# Reading a nanobody interface on a copper-transporting ATPase

The target was a copper-transporting ATPase from Streptomyces, possibly just one domain of it. The site covered a helical face, along with neighbouring strand and loop residues.

Target sequence: MTSTVTTPVTPPVSTTYAVAGMSCGHCKATLTRVIGELDGVTSVDVQVGSGRVTVTATTEPDDAAIAEVVDEAGYELTGRV

Starting nanobody (VHH): QVQLVESGGGMVQPGGSLRLSCAASGFTLEDDYESWVRRAPGKGPEWVSDISSRDGTIYYADSVKGRFTISRDNAKNTLYLQMNSLKPEDTALYYCVKFEFEGKTVTESWGQGTQVTVSS

In silico complex, binder last:
Amino acid sequence: MTSTVTTPVTPPVSTTYAVAGMSCGHCKATLTRVIGELDGVTSVDVQVGSGRVTVTATTEPDDAAIAEVVDEAGYELTGRV
Amino acid sequence: QVQLVESGGGMVQPGGSLRLSCAASGFTLEDDYESWVRRAPGKGPEWVSDISSRDGTIYYADSVKGRFTISRDNAKNTLYLQMNSLKPEDTALYYCVKFEFEGKTVTESWGQGTQVTVSS
């Protein structure tokens, strides 16, 4: 099969964001939970030391939705990295 | 499920030292954070210190920096908090908490707490 259009299954999409305000393991737990509740998210990898969060999802993540839950948790999504 | 048991609390005079231990049993994951949380009388929880098993990243609250040291003995599966230069405001129930991470799942386990009282 040579059809590239009819293979709708893409690999999970991983996007890494810079997040300000996290300094501890409790921060990692909070961010993992709130981001992990978003539709389509399959994995959340929070790297507290570098201030980065990698979100793996079944489709392209909704940056605005992620920013909203991150802000609601008390942190700030500053962009993609 | 991880089981956590704290020990090492007690009464001590200001300026004294204590070492808290938290023994863990059961399954542990490679990606976890182990924390010390204290609750002083009439106050909400304060996150005192934590350490990542994944990369060794350490956090201390400003109130304890330079006085408290978190460490871990992996062979004994035990978390420690060395508390030096203790002050009356350090009086609290100290809990050991373990966060374990896999995918988007977070498992959170708490010990029973060990009382630290700093009084003349």

Numbering runs sequentially along each chain, not by an antibody scheme. All structures and effects on binding here were computed, so treat them as plausible estimates rather than measurements. Each mutant was built on, and compared with, the best design so far, called the baseline.

## 1. F101W

Applied to the baseline, F101W in CDR3 was predicted to disfavor binding. Tryptophan kept the phenylalanine's packing against target K28, A29 and T32 and added a hydrogen bond to T32. However, the salt bridges from binder D31 to target K28 and from binder R54 to target D45 disappeared, suggesting that the larger ring disturbed its surroundings.

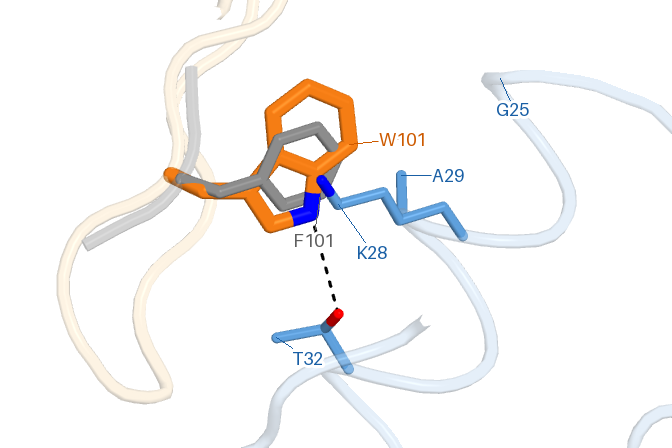
F101W, with the old side chain in gray, the new one in orange, and target G25, K28, A29 and T32 in blue. Dashes in these pictures mark polar contacts in a single prediction; the text counts only contacts that most of the models share.

## 2. K104L

K104L in CDR3 likely disfavored complex formation, as modelled. Lysine had hydrogen-bonded to the backbone of target G36 and V41 and rested against G36 and T42. Leucine lay against V41, T42 and S43 instead, leaving G36. Elsewhere, binder F99 came off target H26, and binder F101 off target T32.

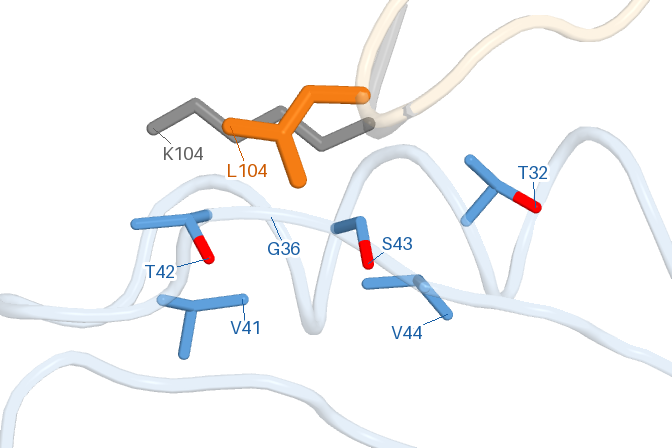
K104L beside target G36, V41, T42 and S43.

## 3. D50I

The computed result for D50I in CDR2 was weaker binding. Aspartate had hydrogen-bonded to the backbone of target G25, whereas isoleucine only leaned on that residue. A hydrocarbon side chain cannot satisfy a polar backbone group, which may explain the cost.

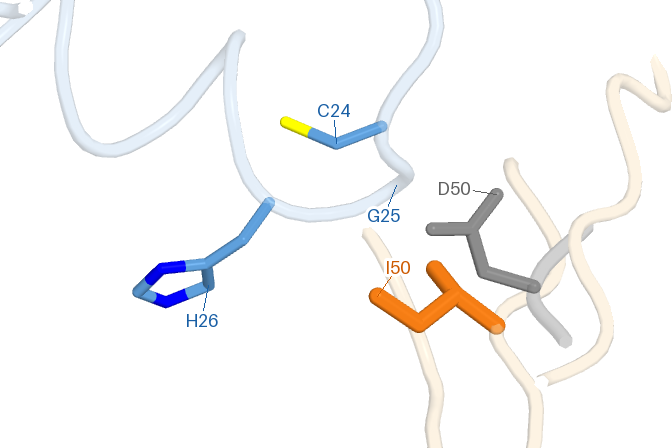
D50I beside target C24, G25 and H26.

## 4. K104I

Binding-wise, the K104I mutant was predicted to be about unchanged, and the baseline kept lysine. Isoleucine gave up the backbone hydrogen bonds but nestled against target G36, V41, T42 and S43. The charge therefore looked dispensable. Lysine and isoleucine both reached G36 while leucine did not, so fit may have mattered more.

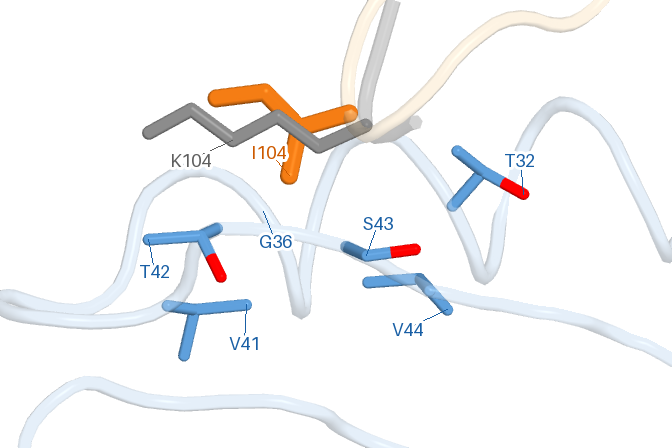
K104I beside target G36, V41, T42 and S43.

## 5. R54H

Following R54H in CDR2, the target was expected to be bound less well than by the baseline. Arginine had formed a salt bridge with target D45, despite sitting near the positive target K28. The shorter, mostly neutral histidine made no lasting contact, so the bridge was apparently worth the repulsion.

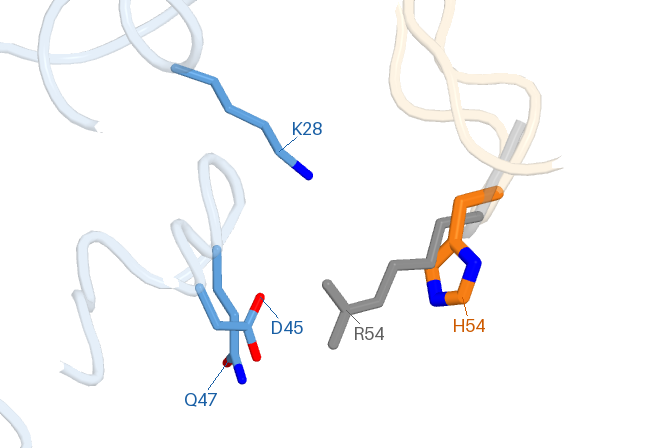
R54H with target K28, D45 and Q47.

## 6. F101S

In the F101S mutant, predicted recognition of the target was far poorer than in the baseline. The ring had covered target K28, A29 and T32, but serine only grazed K28. New packing of binder D50 on target G25 and binder E108 on target R33 apparently could not replace that nonpolar cover.

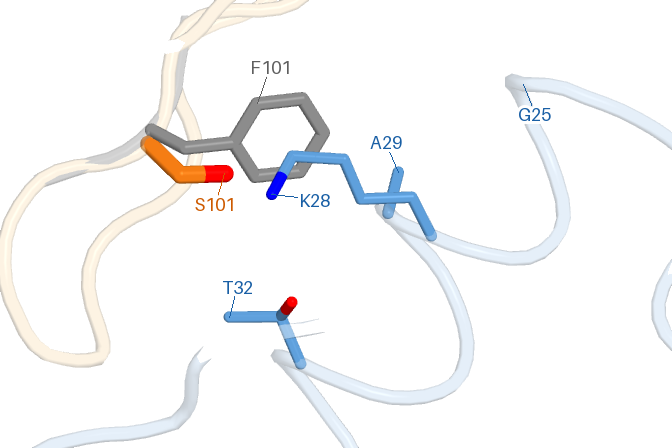
F101S with target G25, K28, A29 and T32.

## 7. D50E

Introduced into the baseline, D50E disfavored binding in the prediction. Glutamate kept the hydrogen bond to the target's G25 backbone, added bonds to the backbone and side chain of H26, and packed against both residues. These richer contacts did not explain the result, though a longer, more flexible side chain may cost more to hold in place.

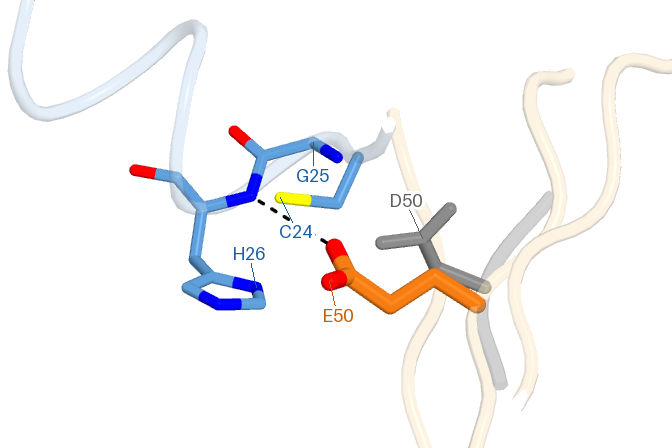
D50E beside target C24, G25 and H26.

## 8. Y33H

By the prediction, Y33H in CDR1 likely favored complex formation, and this mutant became the baseline. Histidine preserved tyrosine's packing against target G25, K28 and V48 and added a hydrogen bond to the G25 backbone. A compact polar ring plausibly suited glycine's accessible backbone. Binder F99 also gained contact with target G25, while binder F101 lost target T32.

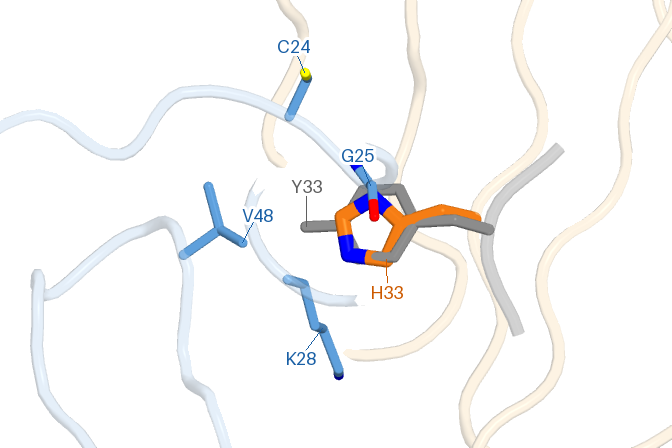
Y33H among target C24, G25, K28 and V48.

## 9. H33Q

Much weaker binding was computed for H33Q. Glutamine kept the hydrogen bond and packing at target G25 but no longer lay against K28 or V48, and binder F99 lost its hold on target G25 and H26. The hydrogen bond alone seemed insufficient without a ring's flat surface, and histidine stayed.

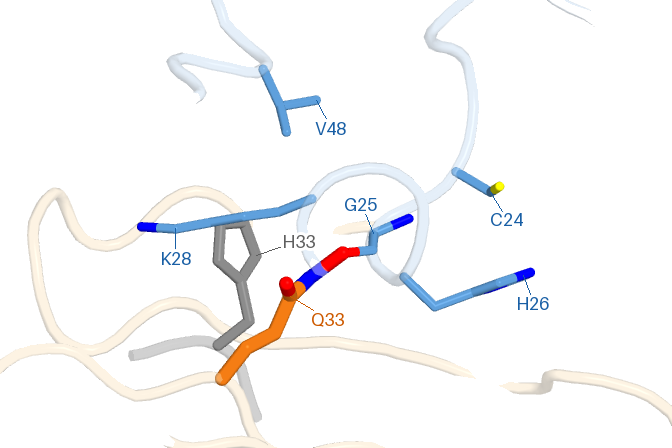
H33Q among target G25, H26, K28 and V48.

## 10. D31T

In terms of predicted binding, the CDR1 mutant D31T was impaired. Aspartate had formed a salt bridge with target K28 while lying near the negative target D45, whereas threonine made no stable contact. Binder D32 took over the bridge to K28, apparently an incomplete rescue, and binder H33 lost its packing on that lysine.

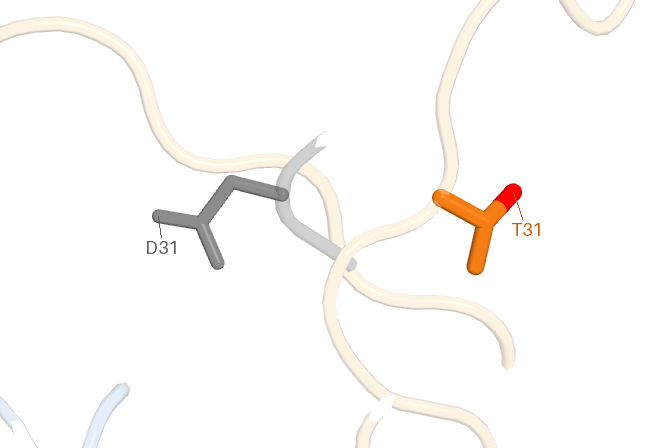
D31T, with the previous binder superimposed on the new pose.

## 11. F101Q

After F101Q, the target was expected to be bound far worse than by the baseline. Glutamine traded packing on target K28 and A29 for a hydrogen bond to the target's V44 backbone. K28 also lost its salt bridge with binder D31 and its contact with binder H33. Together with the tryptophan and serine results, this suggested a need for a nonpolar ring of phenylalanine's size.

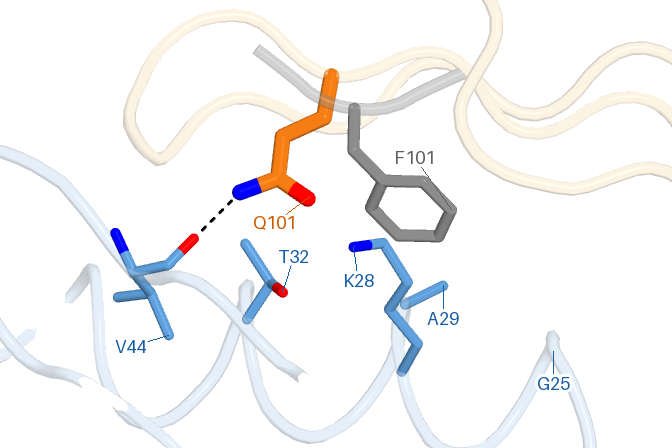
F101Q with target K28, A29, T32 and V44.

## 12. D32N

In the CDR1 mutant D32N, modelled recognition of the target improved over the baseline, and the substitution was carried forward with Y33H. Neither side chain touched the target consistently, so the contacts offered no explanation. Removing a negative charge next to binder D31 might have settled the loop.

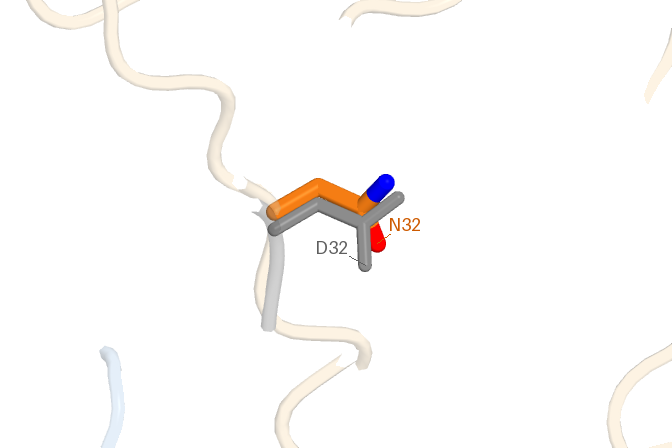
D32N on the binder, with no target residue near enough to be drawn.

## 13. F99Q

Applied to the new baseline, F99Q in CDR3 was predicted to disfavor binding strongly. Phenylalanine had pressed against target G25, H26 and A29, which glutamine merely brushed, and binder H33 lost contact with target V48. Small residues such as glycine and alanine leave a shallow patch on a helix, which a broad ring probably covered better than a flexible amide.

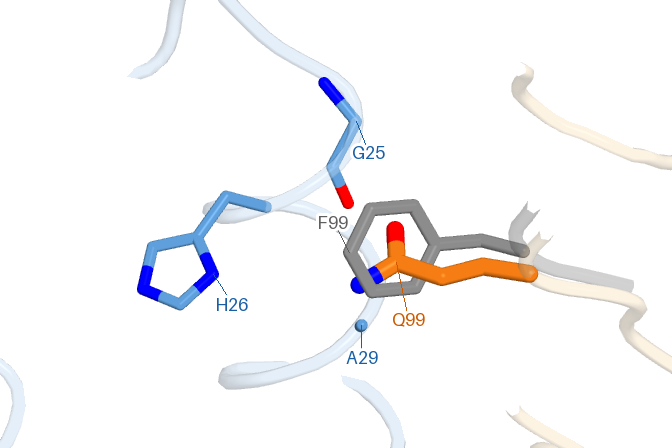
F99Q facing target G25, H26 and A29.

## 14. D31T alongside N32

D31T, now made with asparagine at binder position 32, likely disfavored complex formation by a large margin, according to the prediction. The salt bridge to target K28 vanished again, and threonine found no steady partner. This time no neighbour stepped in. Neutral N32 cannot form a salt bridge, which may explain the heavier penalty.

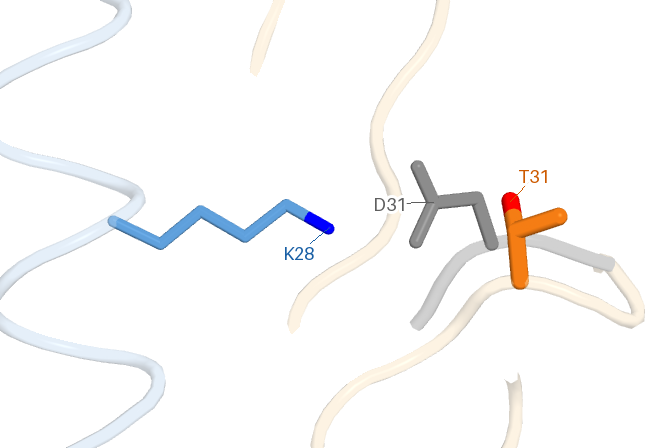
D31T with target K28.

## 15. T57D

For T57D in CDR2, the computation gave tighter binding, and the substitution joined the baseline. Threonine had only skimmed target G49, whereas aspartate hydrogen-bonded to its backbone. A carboxylate is a good acceptor for an exposed backbone NH, and this presumably outweighed the loss of packing between binder H33 and target V48.

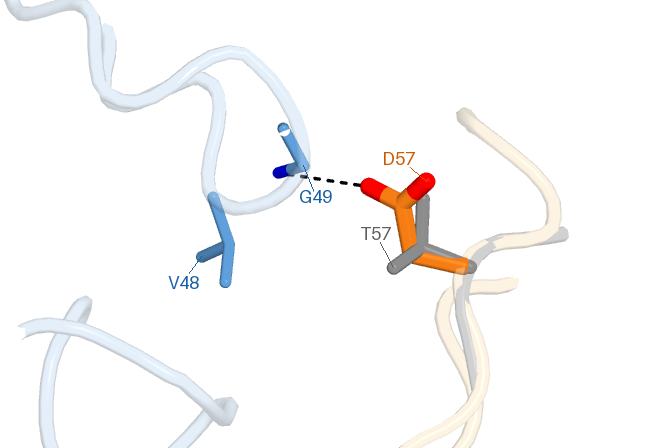
T57D beside target V48 and G49.

## 16. D50I alongside N32, H33 and D57

Binding-wise, the D50I mutant of this baseline was predicted to be severely impaired, and it was not kept. Aspartate had sat against target C24 and hydrogen-bonded to the target's G25 backbone. The mutant could not be placed reliably on the target, so its contacts were unknown. Isoleucine's inability to make that hydrogen bond remained a plausible cause.

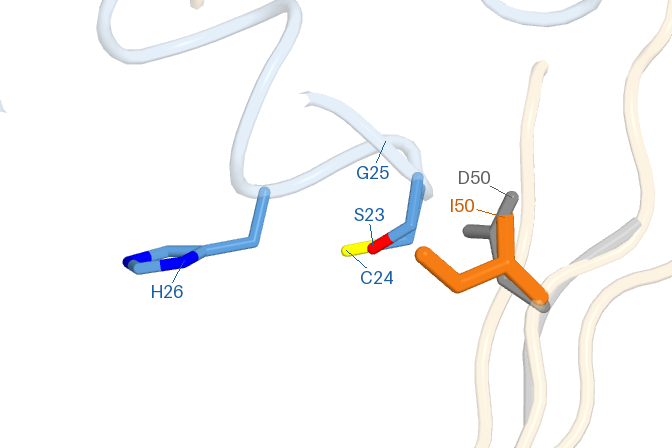
The D50I mutant overlaid on the earlier design's pose, with target S23, C24, G25 and H26.

## The final design and what this target wants

The best design carried D32N, Y33H and T57D. It was predicted to bind far better than the starting nanobody, with a confidently modelled interface.

Final sequence: QVQLVESGGGMVQPGGSLRLSCAASGFTLEDNHESWVRRAPGKGPEWVSDISSRDGDIYYADSVKGRFTISRDNAKNTLYLQMNSLKPEDTALYYCVKFEFEGKTVTESWGQGTQVTVSS

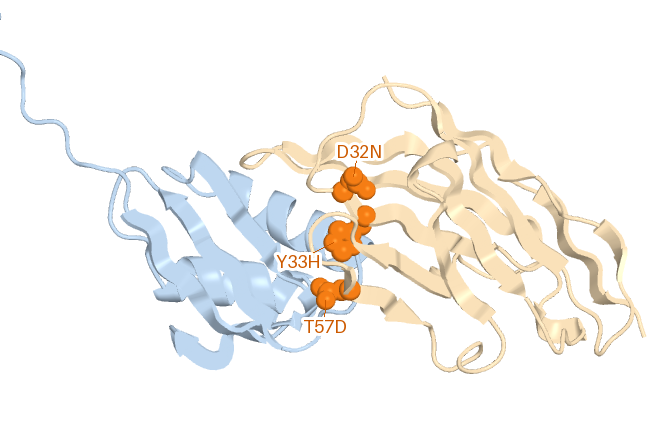
The final complex, with the target in pale blue, the binder in pale orange, and the D32N, Y33H and T57D side chains as orange spheres.

The predictions favored rings over the target helix around G25, H26, K28 and A29. That meant phenylalanine at binder positions 99 and 101, and histidine at 33, where it both packed and hydrogen-bonded. Around this core, they favored aspartates at binder positions 50 and 57 for the backbones of target G25 and G49. They also favored complementary charges, with binder D31 facing target K28 and binder R54 facing target D45, and neutral asparagine at binder position 32.

Binder position 104 accepted lysine or isoleucine. Binder W47, Y59, G103, V106 and E108 also made contacts but were never varied, so their preferences remained open.

The changes to avoid, by these predictions, were replacing the core rings with small or flexible polar side chains, removing the charge at binder 31 or 54, enlarging the ring at 101, and placing leucine at 104 or isoleucine or glutamate at 50. An added hydrogen bond was no guarantee of improvement, and seemed to help only when the side chain also fitted its surroundings.